Side-chain preferences of an antibody Fv against a DUF6894 protein

Acidic side chains surround a hydrophobic patch at this site, so a binder must cover nonpolar surface while compensating the carboxylates it shields from water. The target was a DUF6894 domain-containing protein from an Alphaproteobacteria bacterium, and the binder was an antibody Fv. All structures and binding effects here were computed, not measured.

Target sequence: MARYFFNLRSPDKFIPDTEGQEFANLVAAKEDGLIAVREILSELVKSGGVIDTSALEITDASGTVRATIPLRQALRFSAE

Starting Fv: VH: EVQLVQSGAEVKKPGESLNISCKASGYSLTDLLLAWVRQLPGKGLEWMGIIRVSKSNMRYSPSFQGQVTISADKSISTAYLQWRSLKASDSAVYYCARQARFFRYLDLWGRGTLVTVSS VL: QSVLTQPPSVSGAPGQRVTISCAGSSSNLGAGANVYWYQQLPGTAPKLLIYGNTNRHSGVPDRFSGSKSGTSASLAITGLQAEDEADYYCQSVDGPGSGDYVFGTGTKVTVL

The two are predicted to dock like this:
Amino acid sequence: MARYFFNLRSPDKFIPDTEGQEFANLVAAKEDGLIAVREILSELVKSGGVIDTSALEITDASGTVRATIPLRQALRFSAE
Amino acid sequence: EVQLVQSGAEVKKPGESLNISCKASGYSLTDLLLAWVRQLPGKGLEWMGIIRVSKSNMRYSPSFQGQVTISADKSISTAYLQWRSLKASDSAVYYCARQARFFRYLDLWGRGTLVTVSS
Amino acid sequence: QSVLTQPPSVSGAPGQRVTISCAGSSSNLGAGANVYWYQQLPGTAPKLLIYGNTNRHSGVPDRFSGSKSGTSASLAITGLQAEDEADYYCQSVDGPGSGDYVFGTGTKVTVL
Repeated sequence: MARYFFNLRSPDKFIPDTEGQEFANLVAAKEDGLIAVREILSELVKSGGVIDTSALEITDASGTVRATIPLRQALRFSAE
Repeated sequence: EVQLVQSGAEVKKPGESLNISCKASGYSLTDLLLAWVRQLPGKGLEWMGIIRVSKSNMRYSPSFQGQVTISADKSISTAYLQWRSLKASDSAVYYCARQARFFRYLDLWGRGTLVTVSS
Repeated sequence: QSVLTQPPSVSGAPGQRVTISCAGSSSNLGAGANVYWYQQLPGTAPKLLIYGNTNRHSGVPDRFSGSKSGTSASLAITGLQAEDEADYYCQSVDGPGSGDYVFGTGTKVTVL
């Protein structure tokens, strides 16, 4: 078990996760992180907001970034 | 479009067991965090605990530890709140609510289950 | 441990501004925990208004706004309307790293 933090880094601001969550490992944290990104995207779509270059940064307890999930990367489009 | 559908109102006597349910429709429960919230008659909201359905990993408020059991059956997208032996003081409305992964808010609420424990 | 204290009631005339305080402690709001606000109309389930201290949830009117400073938070309602008459709860996380939720004591808003 290790504690990981889901922070949102935007071009003009940073939203830290001050609480963190326990996960079995980094892989589990990344799986949950993708779901978190989809939630953020859902709220942006509902509000008519801009999907910019923001990314979810997954850090460990020391503050080291262990994974980064760009919001755009979680979007899927059909082939034309 | 996800809905939380709670089981119907219950009228029980002290000492009886009870299991109330919260079923998520239109979404896979394996990805959900579900909280239980009690509201005593005429009182405020009390967070009882939470379950990560996919792992059956639950955590209880200290006030409710040992008083109730929170569980889930991911195969039918359902979470449960259970008592072995009801008390009159358990009479309340019980809500289930979805906890968001990033935002941590409770954005989707069931309608509540009224539990009445009395003769 | 942590208690989020709200006034039992506040009141205002239509069109006025009311504010609801939420007093926390060094272990929750003072430690950087986010504040959330919920509205509960009579006989209904609570509804999310504000998350992350200041962000309005989708569909919430502009007249609702949240703020946080130090160990306290506040919900403001401007242009008060009859349908704003409800109970309001703040919510935060209790204790560092626990993830446990705590609700405020609740405030009844009365429209005069």

Binder residues carry the prefix H: (heavy chain) or L: (light chain), and target residues carry none. Numbering runs sequentially along each chain, without an antibody numbering scheme. Each candidate was built on and compared with the template, the best design up to that point.

Initially, CDR-H3 lay against the target helix bearing Asp32, Ile35, Ala36, Glu39, Ile40 and Glu43, and reached the strand residues Phe6, Leu8 and Leu56. It also formed salt bridges with Asp17 and Glu19 in a target loop.

(1) H:Arg101→Phe, in CDR-H3, had a large negative predicted effect. The arginine had lain along the helix, pairing with Asp32 and making a backbone hydrogen bond to Glu39. No reliable pose emerged with phenylalanine, possibly because its ring offered Asp32 no polar partner.

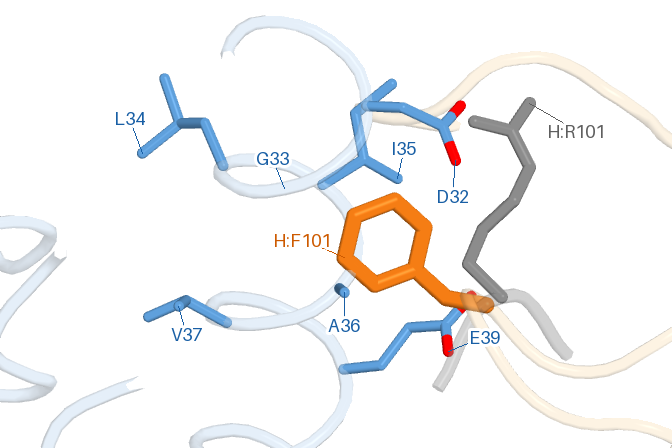
H:Arg101→Phe overlaid on the earlier pose, with the old side chain gray, the new one orange, and target residues including Asp32, Ile35, Ala36 and Glu39 blue. In every panel, a dashed line is a polar contact in that particular model; some don't hold up in repeat predictions, and the text doesn't count them.

(2) For H:Phe102→Tyr, in CDR-H3, the predicted effect was strongly positive, and this candidate became the template. Tyrosine kept the packing against Ala36, Ile40 and Leu56 and the backbone hydrogen bond to Glu39, but no longer met Phe6 or Leu8. Elsewhere, H:Lys55 paired with Glu31, H:Phe103 settled against Glu39 and L:Asn34 gained a backbone hydrogen bond to Glu19, while H:Tyr105 lost its bond to Glu43. The added hydroxyl had no evident partner, so the benefit may have come from this wider adjustment.

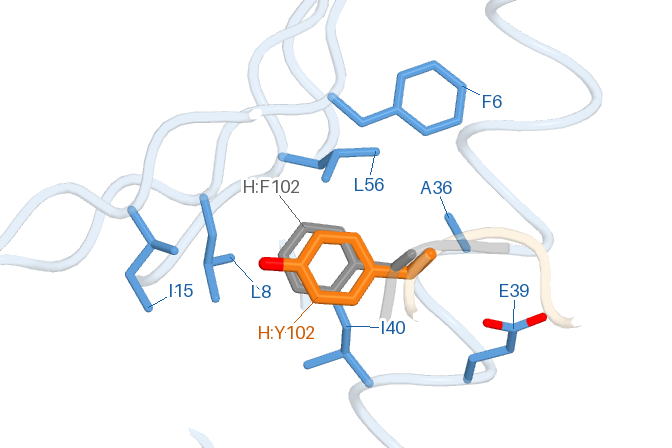
H:Phe102→Tyr among Phe6, Leu8, Ala36, Ile40 and Leu56.

(3) H:Arg101→His gave a strongly negative predicted effect. The complex could not be modelled with confidence. Histidine is shorter than arginine and mostly neutral, and in this template it apparently could not make up for the salt bridge to Asp32.

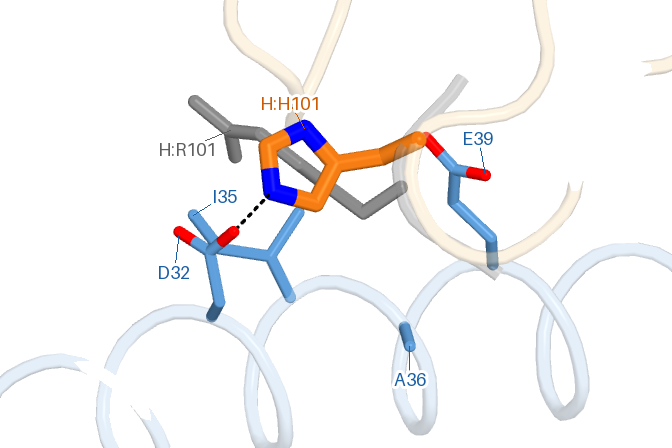
H:Arg101→His beside Asp32, Ile35, Ala36 and Glu39.

(4) With H:Ala100→Ser, in CDR-H3, the predicted effect was positive, and the swap was carried forward. Alanine had only grazed Glu39, whereas serine hydrogen-bonded to it, suggesting that a small donor suited this carboxylate. L:Pro96 and L:Gly97 also gained backbone hydrogen bonds to Arg3 and Glu19, respectively, and a like-charge approach between H:Asp31 and Asp32 disappeared.

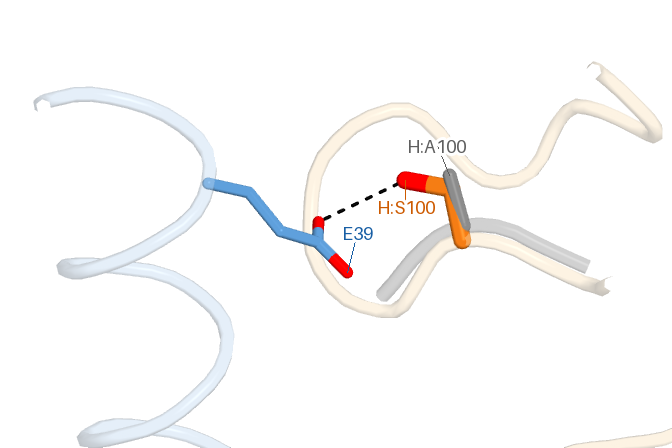
H:Ala100→Ser next to Glu39.

(5) H:Tyr102→Val + L:Gly32→Tyr + L:Pro96→Trp produced a large negative predicted effect. In the template, the tyrosine had covered the hydrophobic patch, while L:Gly32 in CDR-L1 and L:Pro96 in CDR-L3 had made backbone hydrogen bonds to Thr18 and Arg3. No dependable pose remained. Loss of the ring and crowding by the light chain were both plausible causes, but could not be separated.

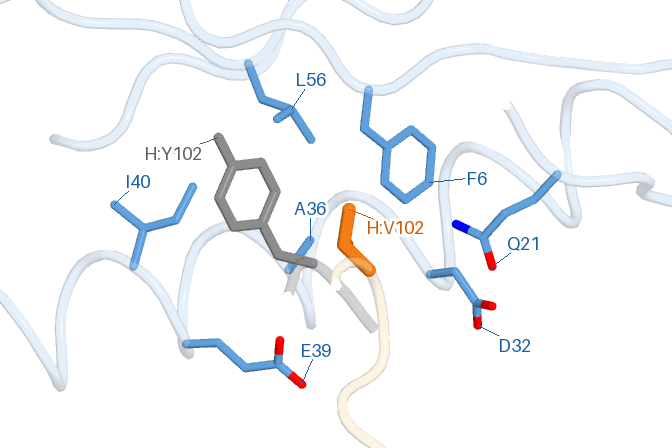
H:Tyr102→Val overlaid on the earlier pose, near Phe6, Ala36, Ile40 and Leu56.

(6) The predicted effect of H:Ser100→Asn + H:Tyr102→Leu + L:Gly97→Phe was strongly negative. These swaps replaced the hydroxyl bonded to Glu39, the ring on the hydrophobic patch, and a CDR-L3 glycine whose backbone had paired with those of Glu19 and Glu22. Such a close approach may require glycine, but the pose was uncertain and no single swap could be blamed.

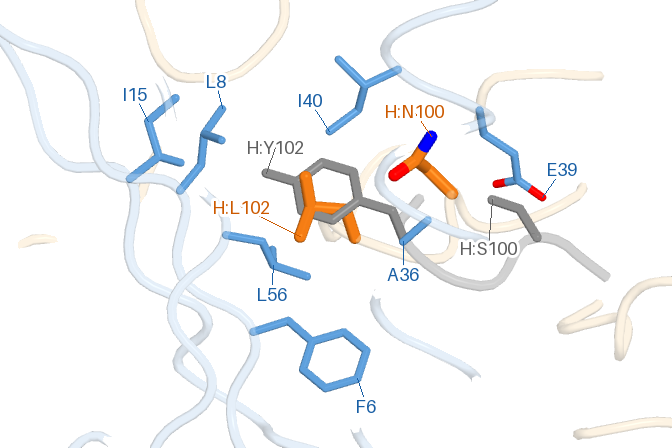
H:Ser100→Asn + H:Tyr102→Leu with Ala36, Glu39, Ile40 and Leu56.

(7) H:Ser100→Arg had a large negative predicted effect. Although arginine could in principle pair with Glu39, the serine's partner, no credible complex emerged. The position probably lacked room for so long a side chain, even one of complementary charge.

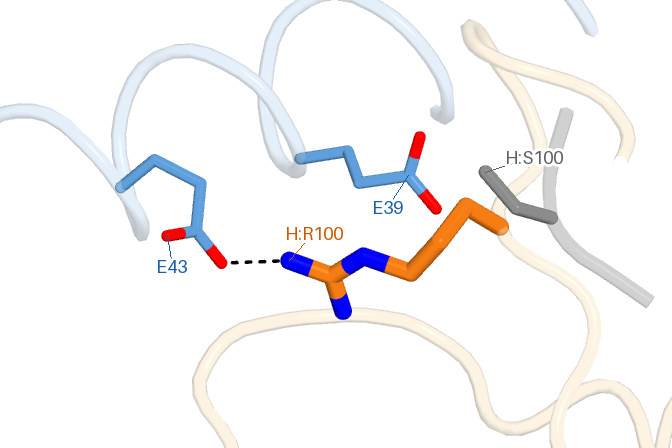
H:Ser100→Arg near Glu39 and Glu43.

(8) For H:Arg52→Val, in CDR-H2, the predicted effect was negative. The salt bridge to Asp32 was lost, and the short, nonpolar valine made no lasting contact, presumably for lack of both reach and charge. The backbone bond between L:Gly97 and Glu19 also disappeared.

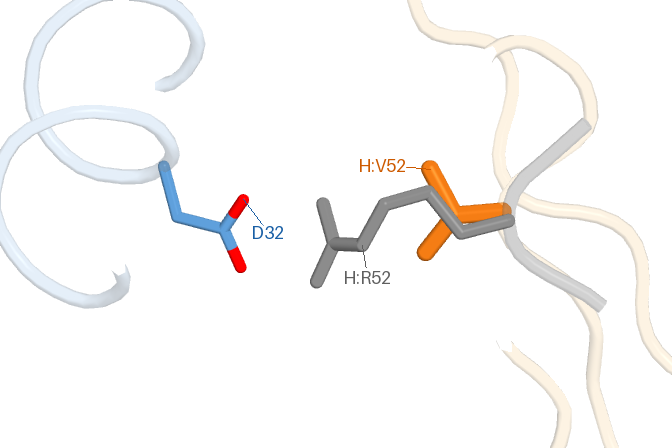
H:Arg52→Val beside Asp32.

(9) L:Pro96→Ala, in CDR-L3, gave a negative predicted effect. The position lost its backbone hydrogen bond to Arg3, and neighbouring L:Gly97 lost its bond to Glu19. Because proline restricts the backbone, it may have held the loop in a shape suited to the target.

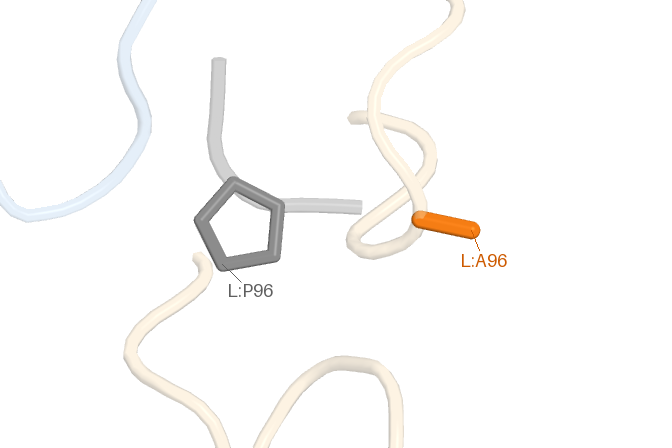
L:Pro96→Ala, with the old binder overlaid on the new pose and no target residue close enough to draw.

(10) H:Lys55→Tyr + H:Arg101→His + L:Tyr101→Arg had a positive predicted effect, and all three swaps entered the template. In CDR-H2, H:Tyr55 replaced the salt bridge to Glu31 with a hydrogen bond and rested against Ala28. H:His101 preserved the helix contacts, hydrogen-bonding to Asp32 in place of the salt bridge. In CDR-L3, L:Arg101 paired with Glu19, where tyrosine had made no stable contact.

Elsewhere, the backbone bond to Arg3 passed from L:Pro96 to L:Gly97, H:Arg59 approached the like-charged Arg3, and H:Ser100 and L:Asn34 lost their hydrogen bonds to the target. Since histidine alone had fared badly in candidate 3, its acceptance probably depended on the swaps made since then.

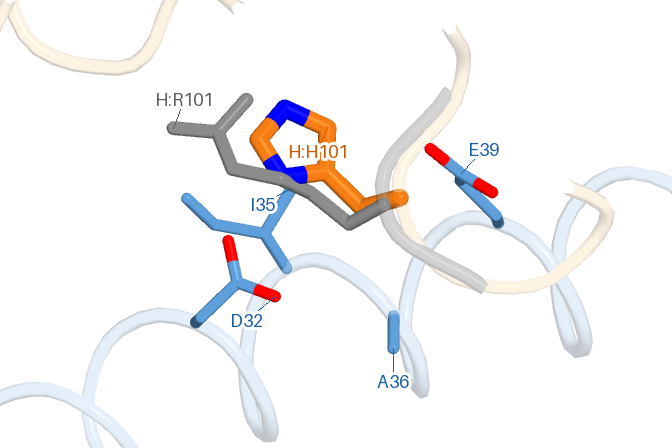
H:Arg101→His with Asp32, Ile35, Ala36 and Glu39.

(11) With H:Tyr55→Lys + H:Ser100→Ala + H:His101→Arg, the predicted effect was negative. These reversions restored the salt bridges to Glu31 and Asp32 but gave up the packing against Ala28, while position H:100 still only brushed Glu39. Extra salt bridges were therefore no guarantee of improvement, although the three contributions were not resolved.

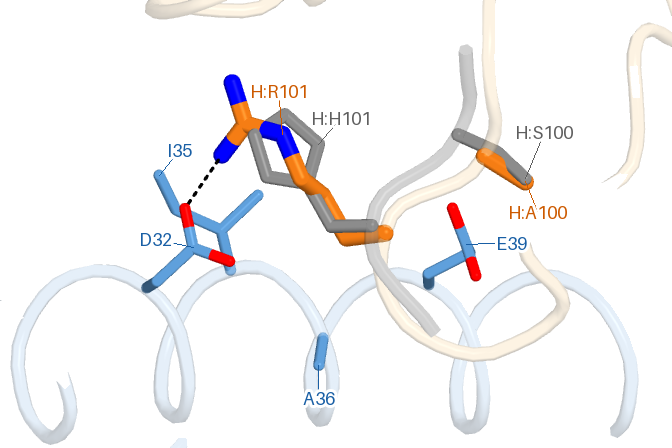
H:Ser100→Ala + H:His101→Arg beside Asp32, Ile35, Ala36 and Glu39.

(12) H:Tyr102→His produced a strongly negative predicted effect. Histidine retained the contacts with Ala36, Ile40 and Glu39 but did not reach Leu56. A smaller, more polar ring probably covered the hydrophobic patch less well.

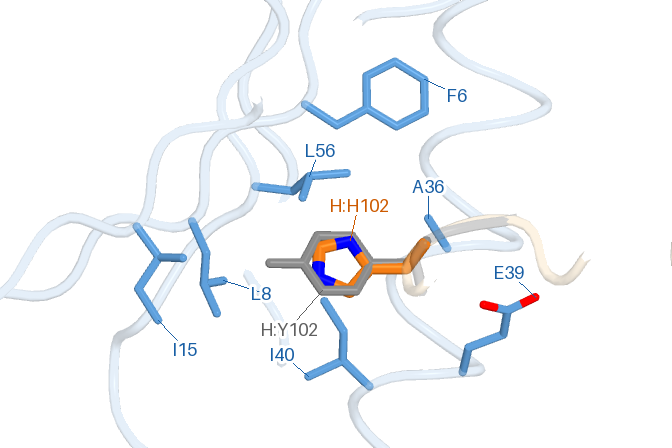
H:Tyr102→His among Ala36, Glu39, Ile40 and Leu56.

(13) The predicted effect of H:Arg59→Tyr + H:Ser100→Gln + L:Ala31→His was large and negative. H:Arg59, in CDR-H2, had paired with Glu22 despite lying near Arg3. H:Ser100 had made only marginal contact with Glu39, as had L:Ala31, in CDR-L1, with Thr18. Without a trustworthy pose, removal of the salt bridge could not be distinguished from added bulk at the two small positions.

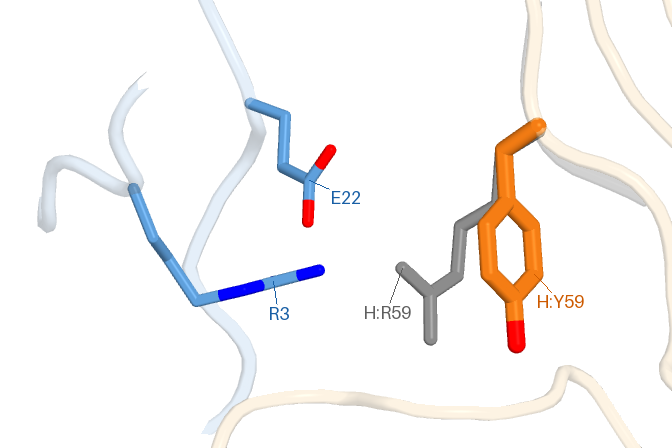
H:Arg59→Tyr overlaid on the earlier pose, near Arg3 and Glu22.

(14) L:Arg101→Gln had a negative predicted effect. The salt bridge to Glu19 vanished, and neutral glutamine found no lasting partner. This suggested that the positive charge introduced in candidate 10 was useful in itself.

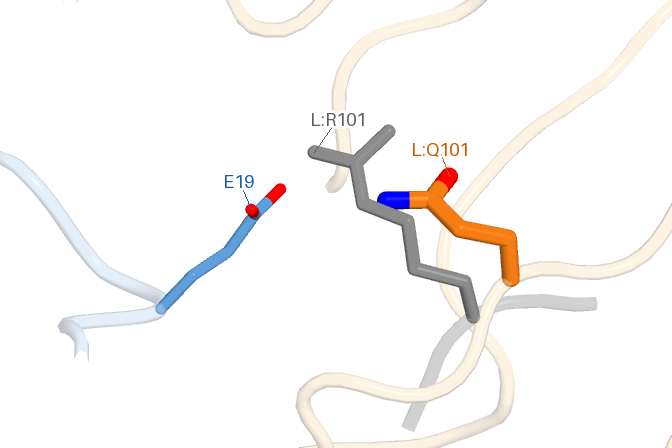
L:Arg101→Gln next to Glu19.

(15) For H:Arg104→His, in CDR-H3, the predicted effect was negative. Arginine had bridged both Asp17 and Glu19 and lain against Gln21. Histidine offered only a hydrogen bond to Glu19, and H:Asp31 again approached Asp32. The acidic loop appeared to favor a long cation able to span both carboxylates.

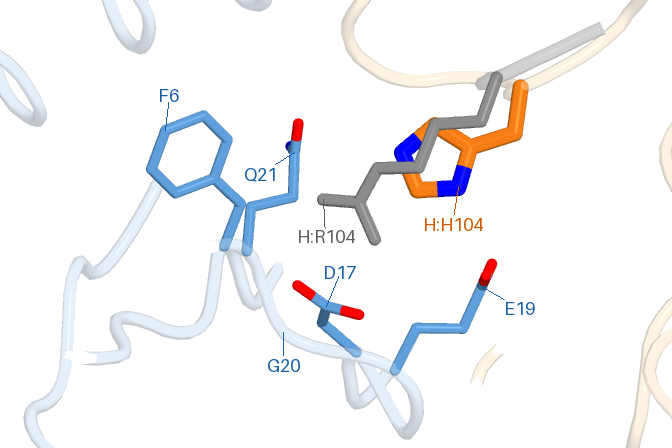
H:Arg104→His beside Asp17, Glu19 and Gln21.

(16) L:Ala33→Gln, in CDR-L1, had an essentially neutral predicted effect and was not retained. Alanine had scarcely reached Thr18, whereas glutamine packed against it and hydrogen-bonded to both its side chain and its backbone. The added contacts did not explain the lack of improvement.

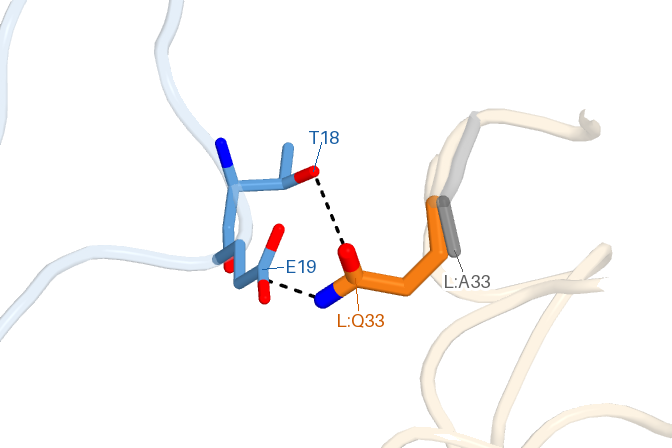
L:Ala33→Gln near Thr18 and Glu19.

(17) H:Arg52→Ile gave a large negative predicted effect. In this template, the arginine had paired with Asp32, hydrogen-bonded to Gln21 and rested against Phe23. Isoleucine yielded no reliable pose. As with valine, a branched nonpolar side chain apparently could not replace those interactions.

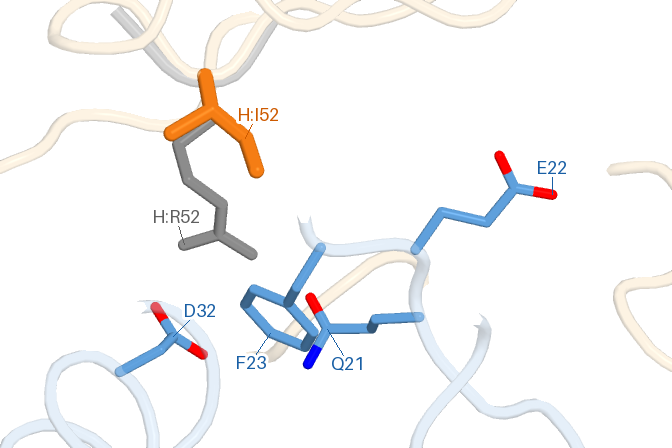
H:Arg52→Ile overlaid on the earlier pose, with Gln21, Glu22, Phe23 and Asp32.

Candidate 10 was the best design overall, with a confidently modelled interface and a large positive predicted effect relative to the start. It carried H:Lys55→Tyr + H:Ala100→Ser + H:Arg101→His + H:Phe102→Tyr + L:Tyr101→Arg.

Final Fv: VH: EVQLVQSGAEVKKPGESLNISCKASGYSLTDLLLAWVRQLPGKGLEWMGIIRVSYSNMRYSPSFQGQVTISADKSISTAYLQWRSLKASDSAVYYCARQSHYFRYLDLWGRGTLVTVSS VL: QSVLTQPPSVSGAPGQRVTISCAGSSSNLGAGANVYWYQQLPGTAPKLLIYGNTNRHSGVPDRFSGSKSGTSASLAITGLQAEDEADYYCQSVDGPGSGDRVFGTGTKVTVL

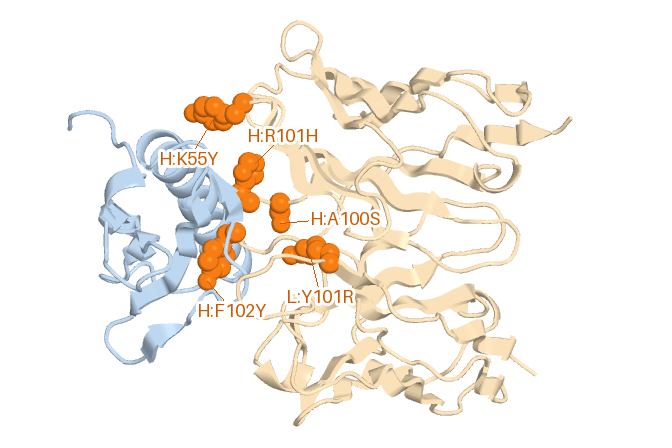
The final complex, with the target pale blue, the binder pale orange and the side chains that differ from the start as orange spheres.

The predictions favored an aromatic centre flanked by partners for the target's carboxylates. Tyrosine was the best residue tried at H:102, covering Ala36, Ile40 and Leu56, with H:Phe103 alongside it on the helix. Arginine was preferred at H:52 for Asp32, at H:104 for Asp17 and Glu19, and at L:101 for Glu19. H:101 appeared to need a side chain that could both lie along the helix and bond to Asp32. Arginine did so, while histidine served only in a design that also carried H:Tyr55, H:Ser100 and L:Arg101. A small residue, preferably serine, suited H:100, and proline was favored over alanine at L:96. The predictions disfavored shortening or neutralizing the three key arginines, placing phenylalanine at H:101, shrinking the ring at H:102 and adding bulk at H:100.